The target is hypoxanthine phosphoribosyltransferase from Bacteroidota, or possibly one domain of it: MKEIKILDKNFREMIPESIVTKRIGELAVMINNDYSGKEAIFLGILDGAFLFAAELYKRIDILSRISFVKLASYQGTRTTGTVRELIGLNEDITGKEIVVIEDVADTGHTLNMIIDELRKRKAGKVRIATLLYKPDSFQYKDTVKPDYVGFEIDNNFVVGHGLDYNGYGRNLPAIYTLI

The starting binder is a 69-residue minibinder: SRFDELERLKTKEEIREAISDKLEEFRREFDANYTDDDDPDDPRSIKVWEIFEEFQEFLNEASRLIRER

Predicted structure:
Amino acid sequence: MKEIKILDKNFREMIPESIVTKRIGELAVMINNDYSGKEAIFLGILDGAFLFAAELYKRIDILSRISFVKLASYQGTRTTGTVRELIGLNEDITGKEIVVIEDVADTGHTLNMIIDELRKRKAGKVRIATLLYKPDSFQYKDTVKPDYVGFEIDNNFVVGHGLDYNGYGRNLPAIYTLI
Amino acid sequence: SRFDELERLKTKEEIREAISDKLEEFRREFDANYTDDDDPDDPRSIKVWEIFEEFQEFLNEASRLIRER
């Protein structure tokens, strides 16, 4: 049985838990190798990336720290309109190497805004780790390239491993795709 | 310190298991307080941020210990 129902929708298991776990370990090895002898700051993008960030970071053994951050919107002045703000990043990142951790890179809008903010704060080299990547949906291929990709998937909606449908399904250990 | 149990662990794998246990605790607390709104005055939103801050501190201490072991 590899199908589940969440509210009004049916999902099929796409990537089993053991395969997800193995791949996260492989990404950690790649990052540990790339950053041998270096220091990095990991930024987990809330809310969706917390599980992937924790599972990845527990296998990171380079000199590092992790911060959870969120890109939030609020009403600015009538002149500025809606303002996007990166909340949770309270340290000086001038010149620091950054690894951004995302659960799914689909359109790339969130990643693009985060990269722009990190550049404004004078960060050093920025690389992107994403559990899932939807290349056919990605709108920033010329300027934003995910560096550590767990799985390339089609455009379909997914849940599990921190990804939800209306608050449900985050705790599913595998990744499920919408039927 | 508040990380005394973590500091007593002897191996990297024991510390990684402790991270997995703490993540399960975090998941339960997150689910209990989750809201779709980013209303900063909602008690659930405030609690969720406190949970993330605590988990962040735990992960950073665990990472330091993994490097030492």

The site is a hydrophobic patch formed by the target's Leu46, Phe50, Leu51, Ala54, Ile66 and Phe68, bordered by basic residues such as Lys58, Lys70 and Arg170. The binder covers it with its second and third helices, and the loop between them reaches the rim. No binder here has been made or tested; all structures and binding effects are predictions.

## Candidate 1: positions 26, 40 and 49

F26M, P40A and W49M together are predicted to favor binding. In the binder's loop, Ala40 forms a backbone hydrogen bond with the target's Ser73 and rests against Tyr74. Alanine has the backbone NH that proline lacks, which may explain this. The binder's Asp38 also trades its salt bridge with Lys70 for hydrogen bonds to Ser73.

Met49 keeps the tryptophan's contacts with the target's Leu46, Lys70 and Ile87 but not Gly88, while Met26 gives up Phe50. No edit can be credited alone, and all three pass into the parent sequence.

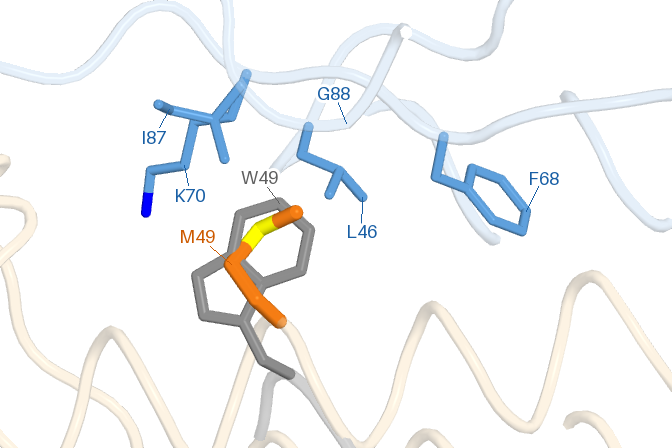
W49M near the target's Leu46, Lys70 and Ile87, with the old side chain gray, the new one orange and target residues blue. Throughout, dashed lines are the polar contacts of just the one model drawn; the text counts only contacts that most of the models share.

## Candidate 2: positions 16, 30 and 60

With R16Q, F30V and N60W, the modelled hold on the target is looser. Gln16 keeps its contacts with the target's Lys58 and removes a like charge near Arg59. Trp60 still hydrogen-bonds to the Ile66 backbone. The obvious loss is at Val30, which only grazes Arg170 where phenylalanine also covered Asp47 and Phe50, but this candidate cannot single out a cause. The parent sequence stays.

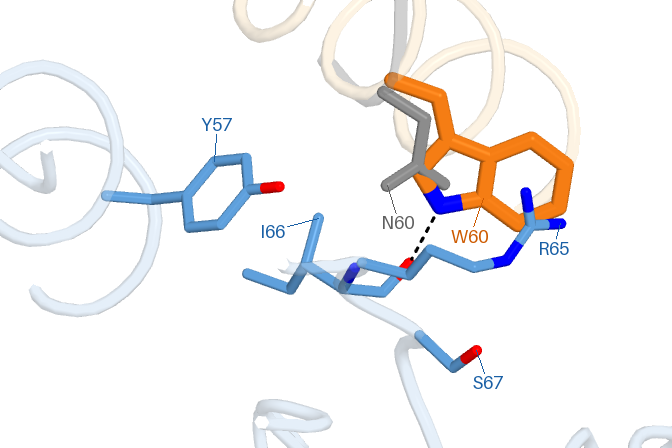
N60W beside the target's Arg65 and Ile66.

## Candidate 3: positions 45 and 56

What happens to predicted binding with S45L and Q56A is that it goes up. In the third helix, Ser45 had no steady contact, whereas Leu45 lies against the target's Lys70, whose long aliphatic stem suits a nonpolar neighbor. Ala56 still touches Phe68 but loses Ser67 and the hydrogen bond to the Phe68 backbone. The new packing may outweigh that bond, or both helix-friendly residues may steady the helix. Both edits join the parent sequence.

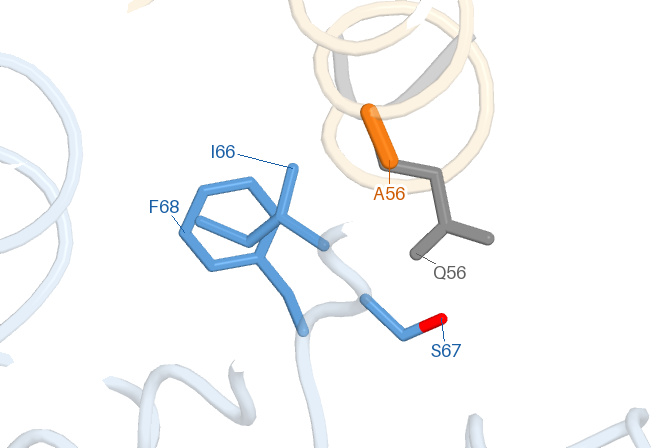
Q56A facing the target's Ser67 and Phe68.

## Candidate 4: positions 23, 30 and 52

With L23Y, F30V and F52Y, computed binding holds roughly steady. Tyr23 covers the target's Phe50, Leu51 and Ala54 but loses Glu55. Tyr52 keeps the aromatic packing and adds a hydrogen bond to Asp47. Val30 again sheds most of its contacts, so either that loss is cheap or the tyrosines offset it. None is kept.

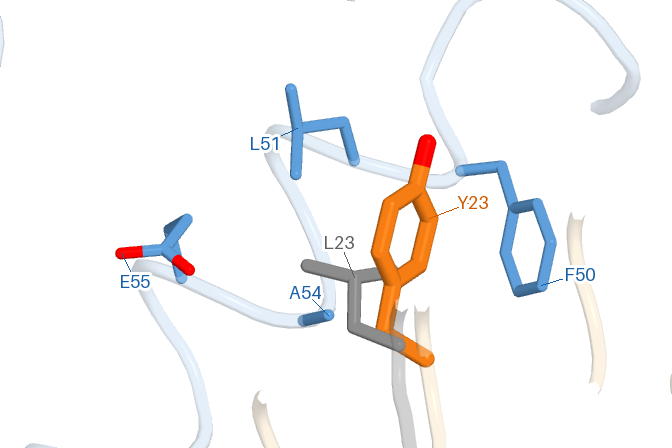
L23Y over the target's Phe50, Leu51 and Ala54.

## Candidate 5: positions 60 and 66

Introducing N60Y and I66P into the binder lowers its predicted affinity. Tyr60 stays against the target's Arg65 but loses the hydrogen bond to the Ile66 backbone. The binder's own position 66 had little contact to lose, yet proline may distort the end of the third helix. Consistent with that, the neighboring Arg67 loses the target's Asp61 and Ile62. Both edits are dropped.

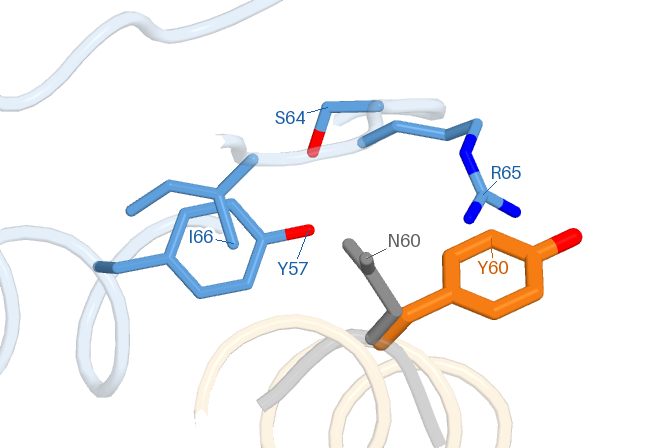
N60Y near the target's Arg65 and Ile66.

## Candidate 6: positions 19, 38 and 60

The combination of I19F, D38V and N60G is strongly unfavorable in the model. The binder's Asp38 hydrogen-bonded to the target's Ser73 and formed a salt bridge with Arg84; nonpolar Val38 merely brushes Ala72. Gly60 loses the Arg65 contact and the bond to Ile66, and glycine tends to loosen helices. Phe19 gains Ala54, but the binder's Arg16 leaves Lys58. Losing polar anchors at several points probably explains the large drop, and the parent sequence stands.

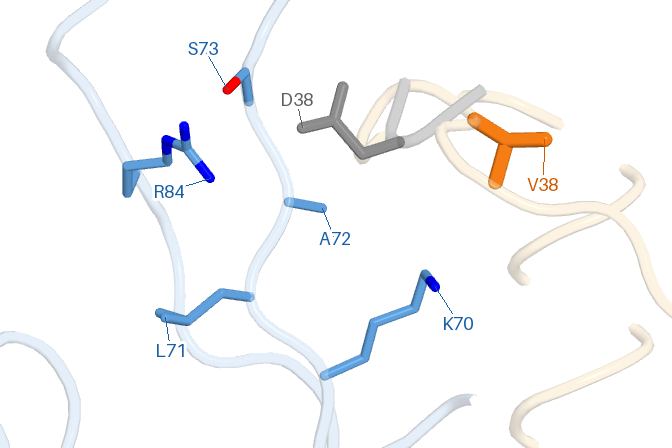
D38V near the target's Ala72, Ser73 and Arg84.

## Candidate 7: positions 23 and 37

After L23Y and D37S, the predicted hold is neither appreciably tighter nor looser. Tyr23 retains the target's Phe50 and Leu51 but loses Ala54 and Glu55, so the larger ring buys no extra coverage. Ser37, in the loop, only skims Lys70. Neither edit is adopted.

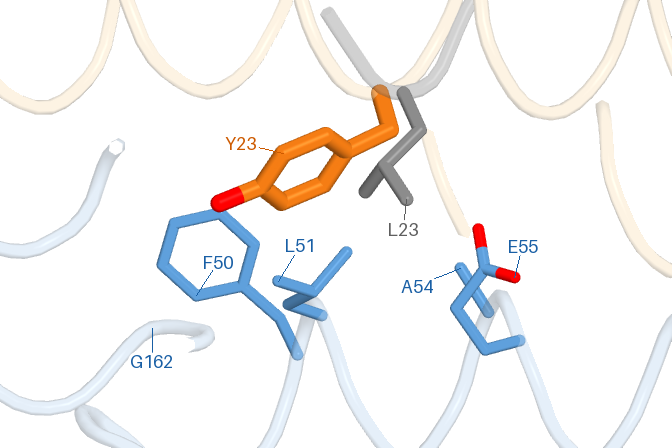
L23Y against the target's Phe50 and Leu51.

## Candidate 8: positions 37 and 52

Under D37S and F52Y, modelled binding stays put. Ser37 remains marginal. Tyr52 sits on the target's Leu46, Phe50 and Phe68 just as phenylalanine does, this time without bonding to Asp47. The ring seems to do the work, and the hydroxyl is merely tolerated. The parent sequence is unchanged.

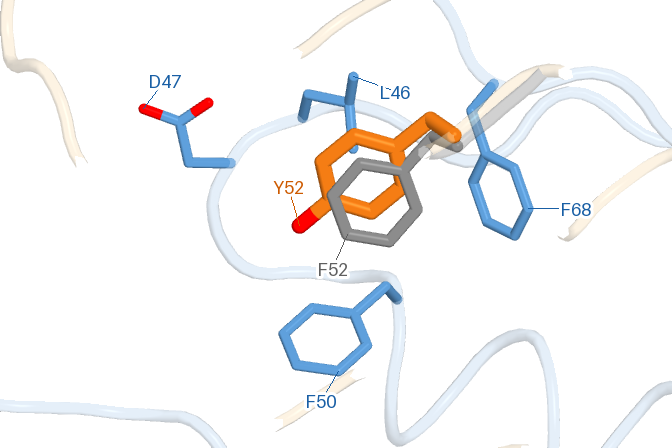
F52Y among the target's Leu46, Asp47, Phe50 and Phe68.

## Candidate 9: positions 8 and 54

With R8K and E54D, predicted binding is about level. Both edits preserve charge, and neither binder position, in the first and third helices respectively, has steady contact with the target before or after. Neither is carried forward.

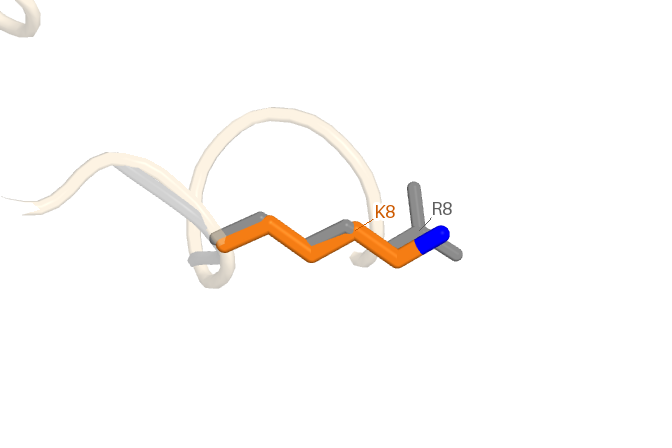
R8K, with no target residue close enough to be drawn.

## Candidate 10: positions 27, 28 and 49

Introducing R27Q, R28K and M49W lowers the computed affinity. Gln27 keeps the target's Phe50 and Asn171 and adds a hydrogen bond to the Arg170 backbone, while Lys28 makes no steady contact. Trp49 adds Lys70 and Gly88, but the binder's Asp38 loses its bonds to Ser73. This mirrors candidate 1 and suggests that a bulky residue at 49 keeps the loop from seating, though the edit is not isolated. Met49 and the rest of the parent sequence remain.

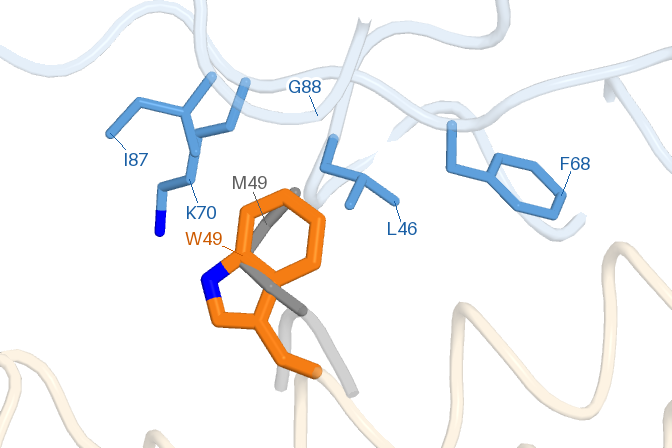
M49W among the target's Leu46, Lys70, Ile87 and Gly88.

## Candidate 11: positions 16, 38 and 45

R16F, D38N and L45Y together are predicted to be highly unfavorable. The binder cannot be placed reliably, so there are no new contacts to read. Phe16 cannot make arginine's side-chain hydrogen bond to the target's Lys58 backbone, Asn38 lacks the charge to pair with Arg84, and Tyr45 adds bulk beside Lys70. Any of these could contribute, and all are discarded.

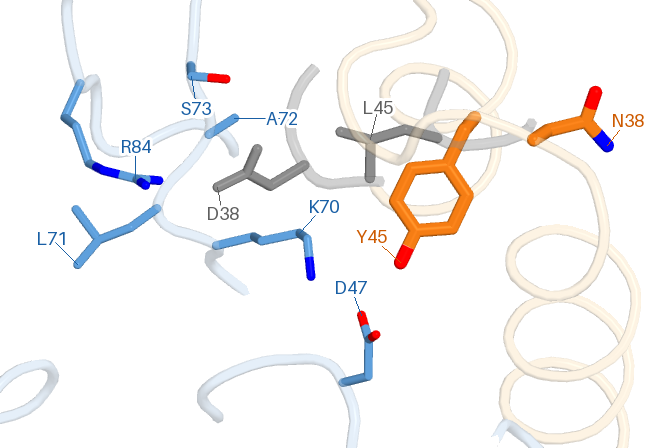
D38N and L45Y, laid onto the parent sequence's pose, near the target's Lys70, Ser73 and Arg84.

## Candidate 12: positions 8, 24 and 27

With R8K, E24L and R27Q, the expected hold is essentially unchanged. Lys8 and Leu24 make no steady target contact, and Gln27 keeps the target's Phe50 while losing Asn171. Glutamine thus looks tolerated at 27, which makes M49W a likelier cause of the drop in candidate 10. The parent sequence is retained.

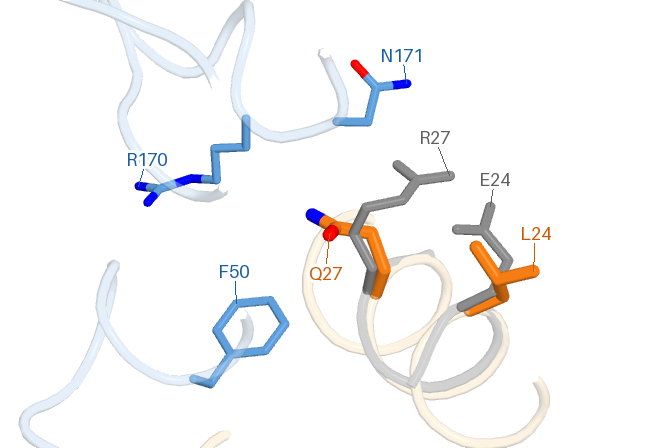
R27Q and E24L, shown with the target's Phe50, Arg170 and Asn171.

## Candidate 13: positions 19, 23 and 34

Given I19Y, L23F and Y34N, predicted binding goes down. Tyr19 still meets the target's Lys58, Phe23 loses Glu55, and Asn34 exchanges packing on Gly167 for glancing contacts with Asp47 and Arg170. The binder's Arg16 again loses Lys58, as it does alongside Phe19 in candidate 6, so a ring at 19 may displace it. These edits are left behind.

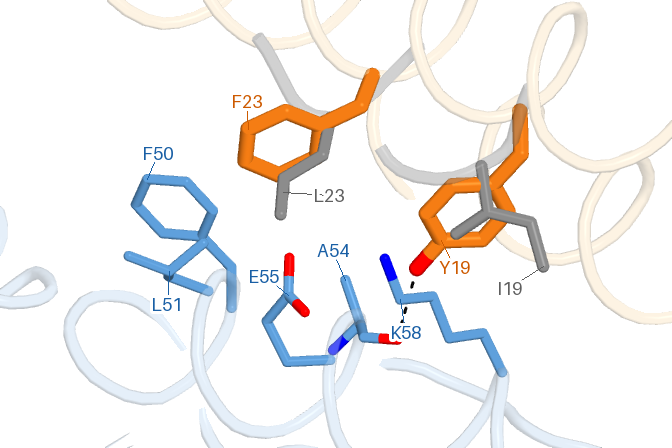
L23F and I19Y along the target's Phe50, Leu51, Ala54 and Lys58.

## Candidate 14: positions 31 and 40

With D31Y and A40K, modelled binding remains much the same. Tyr31 gains packing and hydrogen bonds to the backbone at the target's Arg170 and Asn171, and the contacts do not explain why this brings no benefit. Lys40 keeps alanine's contacts with Ser73 and Tyr74, as expected if the backbone matters most here. Neither edit is taken up.

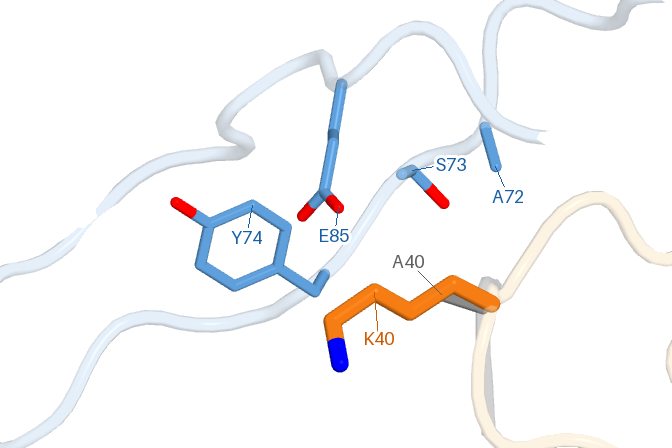
A40K beside the target's Ser73 and Tyr74.

## Candidate 15: positions 13, 52 and 59

Introducing E13D, F52N and L59F sharply lowers the predicted affinity. The binder shifts on the target, and the shorter Asp13 loses the salt bridge to Arg59. Asn52 abandons hydrophobic packing on the target's Leu46, Phe50 and Phe68 for hydrogen bonds to the Phe68 and Gly88 backbones. Phe59 trades Phe68 for Arg65. Disrupting the nonpolar center is a plausible cause, and the edits are rejected.

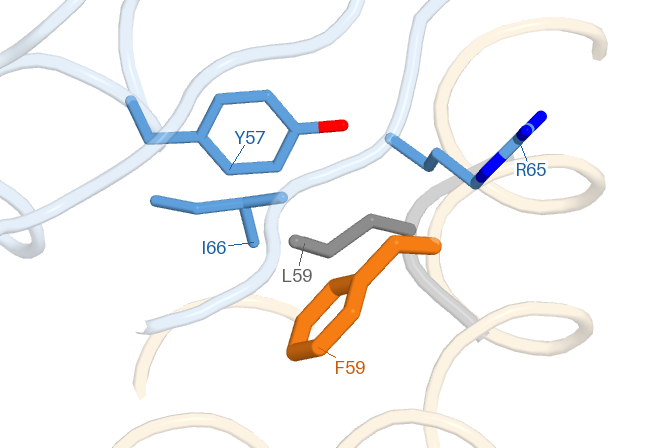
L59F near the target's Tyr57, Arg65 and Ile66, with the old binder laid onto the new pose.

## What this target wants

The best design overall is candidate 3, which carries F26M, P40A, S45L, W49M and Q56A and has a confidently predicted interface: SRFDELERLKTKEEIREAISDKLEEMRREFDANYTDDDDADDPRLIKVMEIFEEFAEFLNEASRLIRER

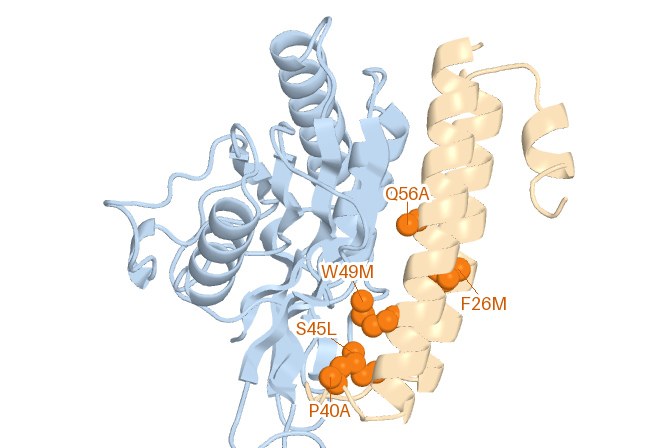
The final complex, with the target pale blue, the binder pale orange and side chains that differ from the start as orange spheres.

The predictions favor a nonpolar center, with the binder's Leu23, Phe52, Phe55 and Leu59 covering the patch around the target's Phe50 and Phe68. Tyrosine is tolerated at 23 and 52 without evident gain. The preferred design also has leucine at 45 against the target's Lys70, a small residue at 56, and methionine rather than tryptophan at 49.

At the rim, they favor binder Asp38 for the target's Ser73 and Arg84, and a free backbone NH at 40. They also favor keeping Glu13 for Arg59, Arg16 for Lys58, and Asn60 for the Ile66 backbone.

Edits to avoid are those that remove these polar anchors, put a ring at 19, place a small polar residue at 52 or add proline to the third helix. Since edits always come in groups, each of these position-level preferences is an inference.